Scientist: The target is FAD synthase from Pseudonocardiaceae.

Target sequence: MPNGLREARPVLRAGTGSAATVVDVSRVLPRPRIVAIGTFDGVHRGHRLVVEGCDTVLTFHPHPRAVLAPGERSSVLTDRTRQLRRLASLGVSEVVVVPFDAAWARVPAAEFVDRVLVDRLSAEHVCVGANFRFGAQGAGSPQTLAADGRFGTSVVPLLVDAGEPVSSSRIRVLIDSGDVEQAAGLLGAPHIQPATRDGDGRLHFAPELAVPRSGDFEVLIDGTPGRWRPAQPPGAGAAGPGAETVEVTFLRPVGASW

Starting nanobody: EVQLVESGGGLVQPGGSLTLSCAASGSISNIIRMAWYRQAPGKKRELVAGISSRGRISYADSVKGRFTISRDNAKNSVYLQMNSLRAEDTAVYYCAVTVFRGTVRRHWGQGTLVTVSS

The two are predicted to dock like this:
Amino acid sequence: MPNGLREARPVLRAGTGSAATVVDVSRVLPRPRIVAIGTFDGVHRGHRLVVEGCDTVLTFHPHPRAVLAPGERSSVLTDRTRQLRRLASLGVSEVVVVPFDAAWARVPAAEFVDRVLVDRLSAEHVCVGANFRFGAQGAGSPQTLAADGRFGTSVVPLLVDAGEPVSSSRIRVLIDSGDVEQAAGLLGAPHIQPATRDGDGRLHFAPELAVPRSGDFEVLIDGTPGRWRPAQPPGAGAAGPGAETVEVTFLRPVGASW
Amino acid sequence: EVQLVESGGGLVQPGGSLTLSCAASGSISNIIRMAWYRQAPGKKRELVAGISSRGRISYADSVKGRFTISRDNAKNSVYLQMNSLRAEDTAVYYCAVTVFRGTVRRHWGQGTLVTVSS
């Protein structure tokens, strides 16, 4: 089966009345675009500097790390709906998705530029973070883009917090260890994940979602205060029929104080 | 600081012509795009025409064939020649410059009113 995404309908609005159109790269009609390129998992504070001012985001699904390094933990900071809301709140009107798989991983950097940026998107300008890599074996870099004469390129320096780059990897570590407050600080937004709630009131998170691995937490469940701690992994699979989807906001560890 | 000075708006008959101009000054190195937007009462501000730093031009479908954008790089100025004006072209027209200064930033002029009325 192809890994391509079917053309999706506009996602739920982020409460501002705005929405972004989501479209598969194979179905995009050429027009001049100012394009931010990246995975943007979490849409953290550093990502916002890359995306701000762009009308289009070019992203990849599933996350390239999950495809290229399947043996490594590859937790997801934002579900697709929340990612799209956060991007829309930054003024992005269009999200173009590359259905990432092994075949796309083998596309040379120059071919990616020709086929995607020039032919499909008709990019006028591209914005990337300083650490962005693309194309087979990661051979494409911000300098590769800047050297191409067919579009302009802006390279955004990494955002630094307390002497360290703000990154999805750093945020995943914080969430894994239960430091949801610091994670929210780097995200610039609360850490929120979808869950299914079963008849017993237990919350089930899809295994790819970044959630604390241990500890006890104060949360909001669809806005209602509650508590949560990770279930024992064996037998904590998907909820049965009749389970409902809820949004879980991770506020702080139990007993946290000012 | 970026400053944009617009001129050329006014009252014109249907079928008439106007030229809008906009001069950019201040911290304007690394220009990505210079553009004209418009906003009619009760509507969202929309792109009318843009010209990138590399000379790439785009037009809204509603103005193609009637409007021409051009620029003078030495003066950091952008112009909009508007021909065959229609009542639906009535709007406040805004000059915008998009620059990169740590991030992509868009700067707006104060706007100039174009009224197309008999």
């Amino acid at each position: 089966m192809p890994n391509g995404l079917r053309e999706a309908r506009p996602v739920l609005r982020a409460g501002t009345g705005s929405a972004a159109t989501v479209v598969d790269v194979s179905r995009v009609l050429p027009r001049p675009r100012i394009v931010a390129i990246g995975t943007f998992d979490g849409v953290h504070r550093g990502h916002r500097l890359v995306v701000e001012g762009c009308d289009t985001v070019l992203t990849f699904h599933p996350h390239p790390r999950a495809v290229l390094a399947p043996g490594e933990r590859s937790s997801v900071l934002t579900d697709r709906t929340r990612q799209l809301r956060r991007l829309a709140s930054l003024g992005v009107s269009e999200v173009v998705v590359v259905p990432f798989d092994a075949a796309w991983a083998r596309v040379p950097a120059a071919e990616f530029v020709d086929r995607v940026l020039v032919d499909r998107l008709s990019a006028e300008h591209v914005c990337v973070g300083a650490n962005f890599r693309f194309g087979a074996q990661g051979a494409g870099s911000p300098q590769t883009l800047a050297a191409d004469g067919r579009f302009g390129t802006s390279v955004v320096p990494l955002l630094v917090d307390a002497g360290e780059p703000v990154s999805s990897s750093r945020i995943r570590v914080l969430i894994d260890s239960g430091d949801v407050e610091q994670a929210a600080g780097l995200l610039g937004a609360p850490h929120i994940q979808p869950a299914t709630r079963d008849g017993d009131g237990r919350l089930h998170f899809a295994p790819e979602l970044a959630v604390p691995r241990s500890g006890d937490f104060e949360v909001l469940i669809d806005g209602t205060p509650g508590r949560w701690r990770p279930a024992q992994p064996p037998g904590a699979g998907a909820a049965g029929p009749g389970a409902e989807t809820v949004e879980v906001t991770f506020l702080r560890p139990v007993g946290a104080s000012w | 600081e970026v400053q944009l000075v617009e001129s050329g708006g006014g009252l014109v008959q249907p079928g008439g012509s106007l030229t809008l101009s906009c001069a950019a000054s201040g911290s304007i190195s690394n220009i990505i795009r210079m553009a004209w937007y418009r906003q009619a009462p009760g509507k969202k501000r929309e792109l009318v025409a843009g010209i990138s730093s590399r000379g790439r031009i785009s037009y809204a479908d509603s103005v193609k064939g009637r409007f021409t954008i051009s620029r003078d790089n030495a003066k950091n100025s952008v112009y909009l020649q508007m021909n065959s004006l229609r009542a639906e072209d009535t709007a406040v027209y805004y000059c915008a410059v998009t620059v990169f200064r740590g991030t992509v930033r868009r700067h707006w002029g104060q706007g100039t009113l174009v009224t197309v009325s008999s």

All structures and shifts in binding discussed here are computed predictions rather than measurements.

What does F100M, in the binder's CDR3, do?

Colleague: Predicted affinity rises, and Met100 is carried forward. Both phenylalanine and methionine rest against the target's Ser154, but the binder shifts and its Thr103 gains contact with the target's Val156. A flexible chain may let the loop settle better than a rigid ring does.

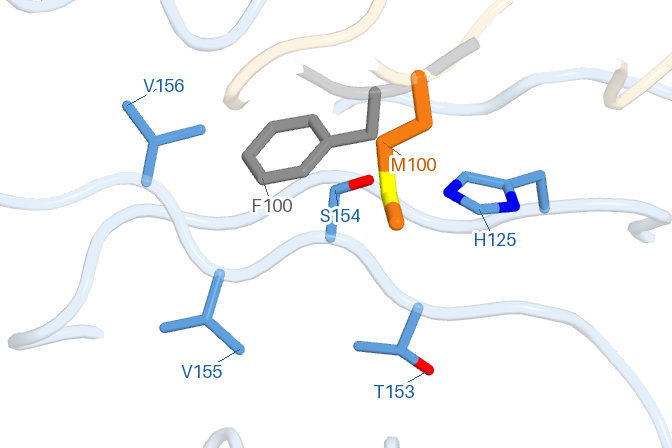
F100M near target Ser154 and Val156, with the old side chain gray, the new one orange and target residues blue. Throughout, dashed lines are the polar contacts of just the one model drawn; the description keeps to bonds found in a majority of the models.

Scientist: And V104P, in the same loop?

Colleague: Predicted binding is sharply reduced, so valine stays. It lies against the target's Gly53 and Cys127, whereas the proline variant cannot be placed reliably. Proline's constrained backbone may distort the loop.

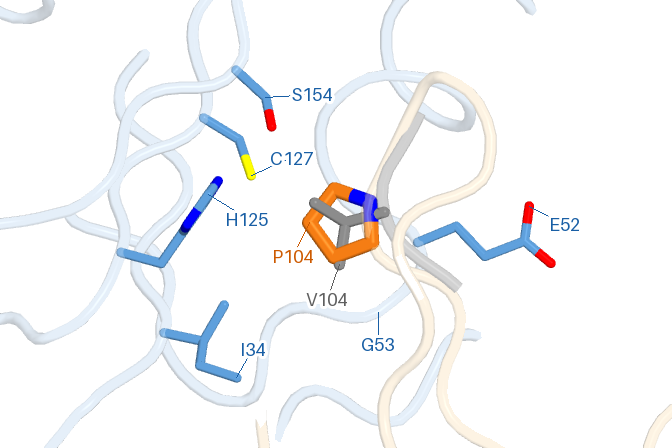
V104P near target Gly53, His125 and Cys127.

Scientist: What about S52T, in CDR2?

Colleague: The modelled interface improves, and Thr52 joins the running best. Serine only leans on the target's Glu124; threonine, in a shifted pose, also hydrogen-bonds to it. Its extra methyl group may help orient the hydroxyl.

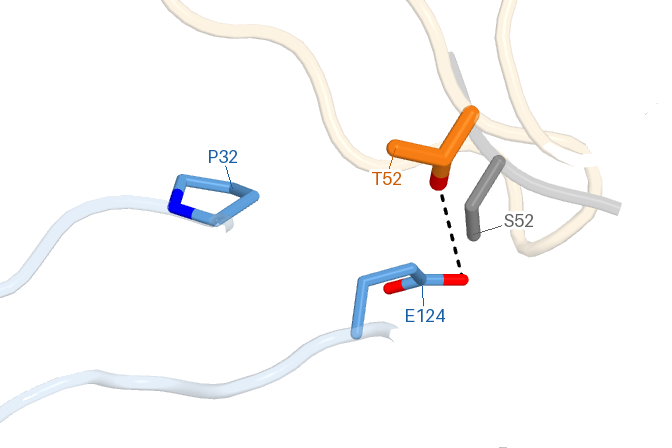
S52T beside target Pro32 and Glu124.

Scientist: How does R106G, in CDR3, fare?

Colleague: It is far inferior by the score and is dropped. Arg106 touches the target's Gly53 and hydrogen-bonds to the backbone of its Gly91. With glycine, no dependable complex emerges, perhaps because removing the side chain both costs contact and loosens the loop.

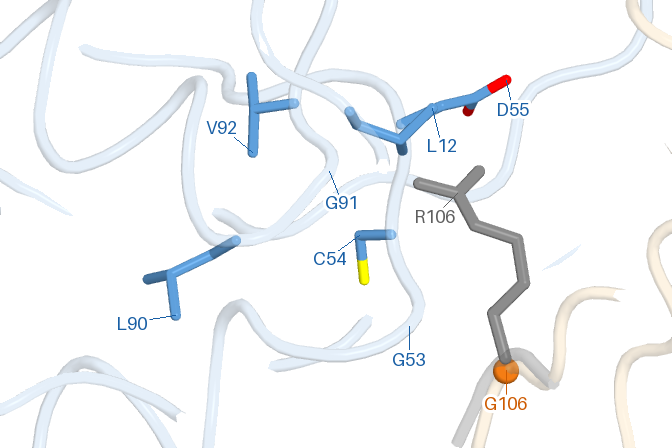
R106G overlaid on the earlier pose, near target Gly53 and Gly91.

Scientist: What happens with T52R?

Colleague: Predicted affinity falls steeply, so Thr52 remains. Threonine hydrogen-bonds to the target's Glu124, while the arginine variant has no trustworthy placement. A positive charge might seem to suit glutamate, but arginine is probably too long here.

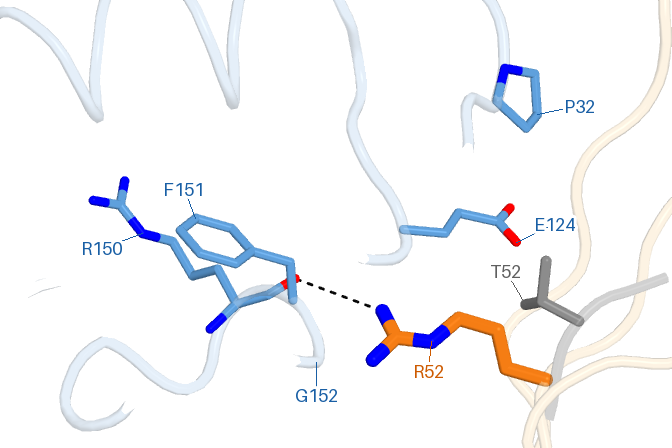
T52R near target Pro32, Glu124 and Phe151.

Scientist: And R54H, also in CDR2?

Colleague: The modelled interface deteriorates badly, and arginine is retained. Arg54 lies against the target's Phe151 and forms a salt bridge with its Glu124. Histidine, shorter and mostly neutral, probably cannot do the same, and its binding pose is uncertain.

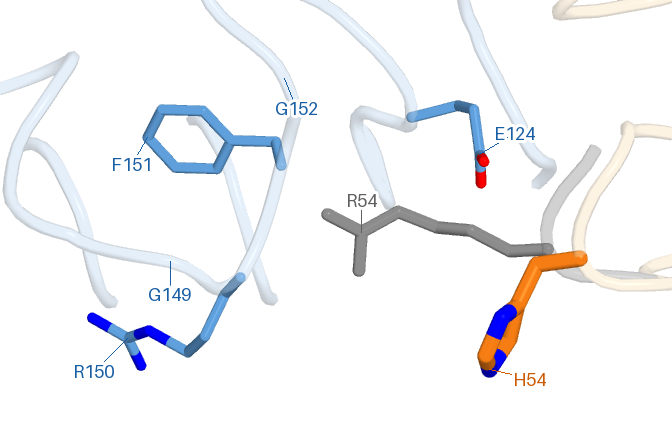
R54H overlaid on the earlier pose, near target Glu124 and Phe151.

Scientist: What does S58M do, further along CDR2?

Colleague: Predicted binding is improved, and Met58 is kept. Both residues contact the target's Pro32, although the pose adjusts. Methionine plausibly offers the proline ring more nonpolar surface than serine can.

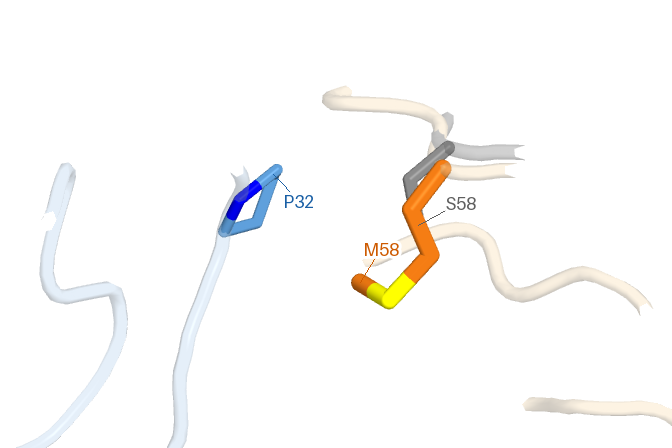
S58M beside target Pro32.

Scientist: With Met58 in place, what does T52R give?

Colleague: Again a large fall in predicted affinity, and the running best stands. Threonine's hydrogen bond to the target's Glu124 gives way to a complex that cannot be modelled with confidence. The change at 58 apparently makes no room for arginine.

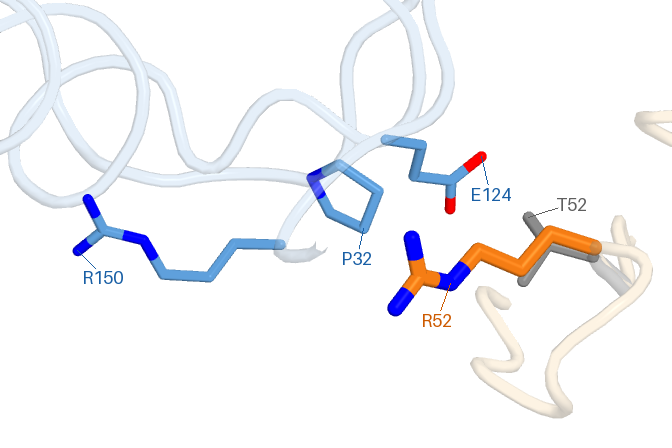
T52R near target Pro32, Glu124 and Arg150.

Scientist: How about R101L, in CDR3?

Colleague: Predicted binding is essentially unchanged, so Arg101 stays. Neither side chain makes lasting contact with the target, which probably explains why trading a charge for a hydrocarbon matters so little.

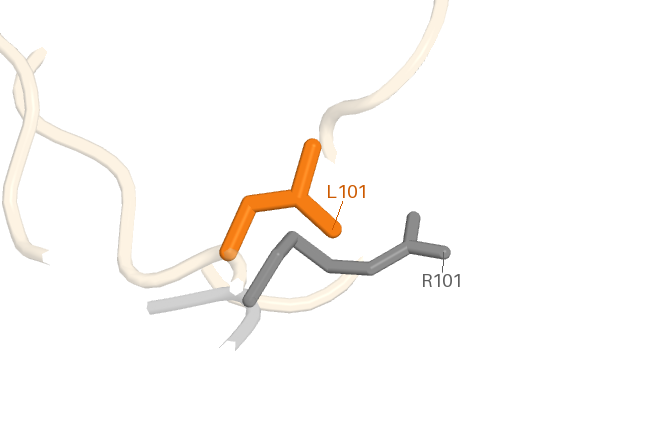
R101L, with no target residue close enough to be drawn.

Scientist: What comes of V104A?

Colleague: It is much inferior by the score and is discarded. Alanine still reaches the target's Gly53 but loses Cys127. The binder moves and its Arg105 gains a salt bridge to the target's Glu52, which seemingly cannot make up for the lost nonpolar contact.

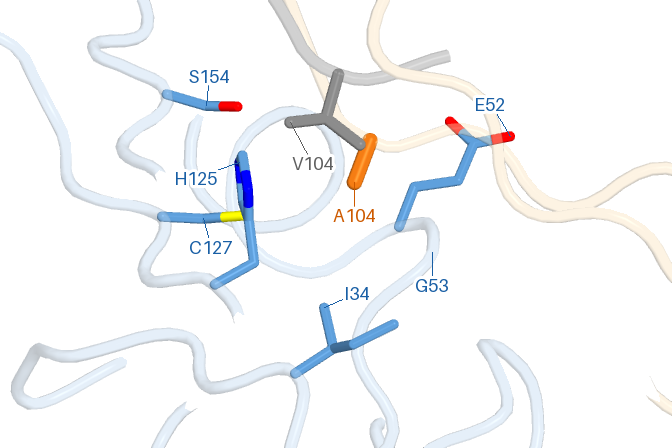
V104A near target Glu52, Gly53 and Cys127.

Scientist: And next door, T103R?

Colleague: Predicted affinity rises, and Arg103 enters the running best. Threonine by now only grazes the target's Val156. Arginine lies along the target's helical Leu49 and forms a salt bridge with its Glu52, so both the hydrocarbon stem and the charged tip appear useful. As the pose shifts, the binder's Met100 also regains contact with the target's Ser154.

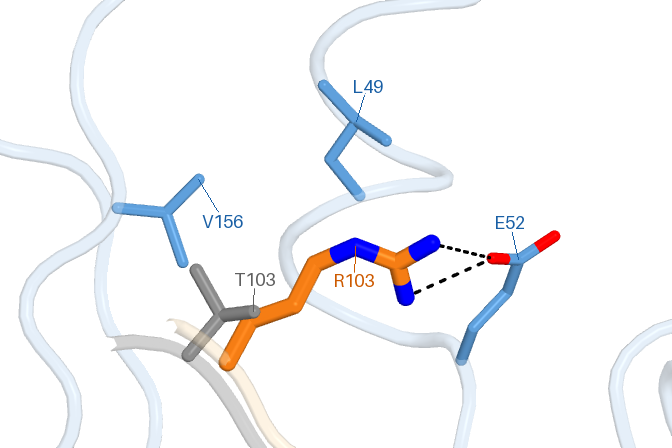
T103R near target Leu49, Glu52 and Val156.

Scientist: What does R103D do there?

Colleague: The modelled interface deteriorates severely, so Arg103 is kept. The binder shifts, the salt bridge disappears, and aspartate merely brushes the target's Leu49. Its negative charge may also repel the target's Glu52.

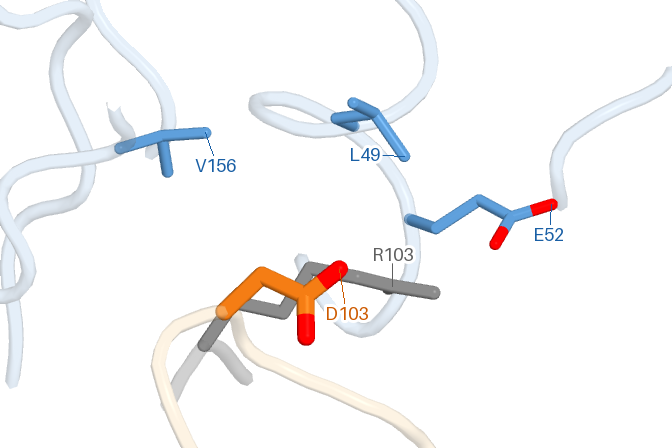
R103D near target Leu49, Glu52 and Val156.

Scientist: How does V104S turn out?

Colleague: Predicted binding is greatly reduced, and valine stays. In the running best it nestles against the target's Gly53, His125 and Cys127, all of which serine only skims. Together with the alanine step, this suggests the site needs valine's branched, nonpolar bulk.

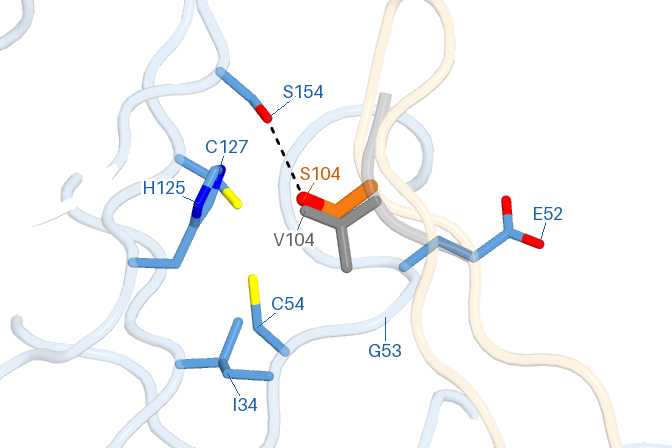
V104S near target Gly53, His125 and Cys127.

Scientist: What about R106S?

Colleague: Predicted affinity falls, and the change is set aside. Arg106 now lightly touches the target's Gly53, Cys54, Asp55 and Gly91; serine, in a shifted pose, just grazes Gly53. Even loose coverage of this surface may be worth something.

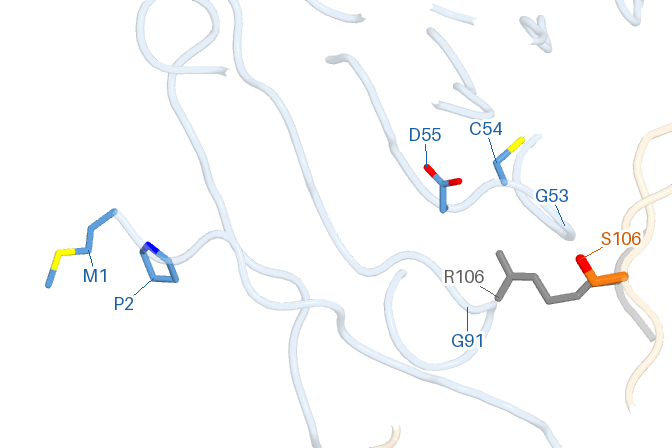
R106S near target Gly53, Asp55 and Gly91.

Scientist: Back in CDR2, what does R54N give?

Colleague: A design far inferior by the score, so Arg54 remains. Asparagine holds on to neither Glu124 nor Phe151 of the target. As the pose changes, Glu124 also loses its hydrogen bond from the binder's Thr52 and its salt bridge with the binder's Arg56. The binder's Arg33 picks up bonds to the target's Glu124 and Pro32 backbone, apparently too little to compensate. Arg54 may thus help position its neighbours.

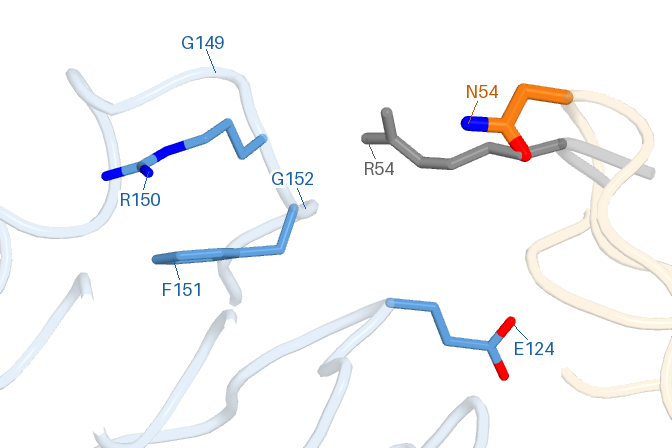
R54N near target Glu124 and Phe151.

Scientist: And R54W?

Colleague: Predicted affinity drops sharply, and tryptophan is not adopted. Where arginine engages the target's Glu124 and Phe151, this variant finds no reliable arrangement. With histidine and asparagine also faring poorly, the position seems to need reach combined with positive charge.

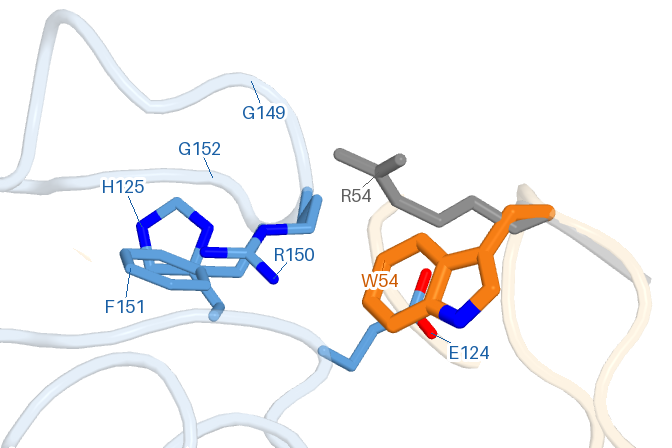
R54W overlaid on the earlier pose, near target Glu124 and Phe151.

Scientist: What is the effect of R106L?

Colleague: Predicted binding is about the same, so the running best keeps arginine. Leucine replaces its glancing contacts with firmer packing against the target's Gly53, while the pose shifts and the binder's Met58 loses the target's Arg31. Given the glycine and serine steps, size may matter more than charge here.

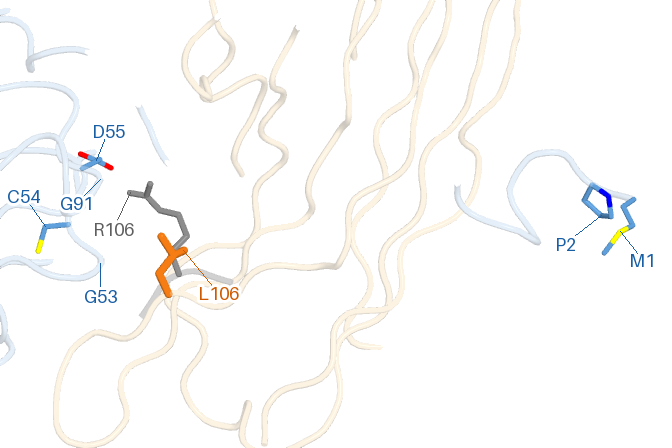
R106L near target Gly53, Asp55 and Gly91.

Scientist: Which design comes out best overall?

Colleague: The one carrying F100M+S52T+S58M+T103R. It is far superior to the start by the score, and its interface is predicted with confidence.

Its sequence: EVQLVESGGGLVQPGGSLTLSCAASGSISNIIRMAWYRQAPGKKRELVAGITSRGRIMYADSVKGRFTISRDNAKNSVYLQMNSLRAEDTAVYYCAVTVMRGRVRRHWGQGTLVTVSS

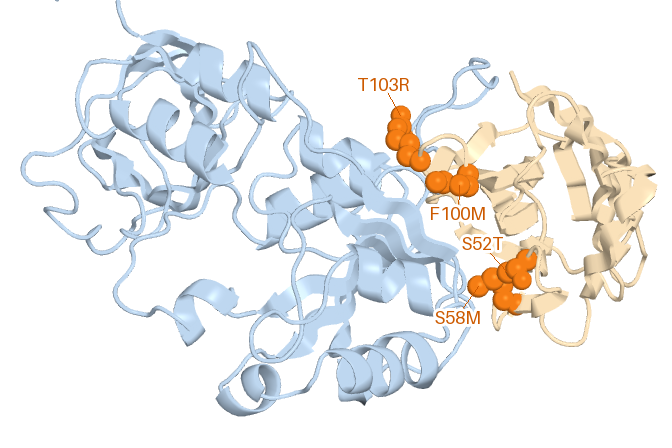
The whole final complex, with the target pale blue, the binder pale orange and the side chains that differ from the start as orange spheres.

Scientist: So what does this target want from a binder?

Colleague: The predictions favor pairing its acidic loop residues with well-placed partners and covering the nonpolar surface nearby. In CDR2, that means a compact hydrogen-bonding threonine at 52 and a long, positive arginine at 54, which join Arg56 around the target's Glu124, plus methionine at 58 against the target's Arg31 and Pro32.

In CDR3, they favor flexible methionine at 100 by the target's Ser154, arginine at 103 for its Leu49 and Glu52, and valine at 104 for its Gly53, His125 and Cys127. Position 106 does best with a sizeable side chain, arginine or leucine, and 101 accepts either. In CDR1, Ile32 and Arg33 both meet the target's Ile34, though no step tests them.

The changes to avoid, by these predictions, are arginine at binder position 52, replacing Arg54, an acid at 103, proline or a smaller residue at 104, and a very small one at 106.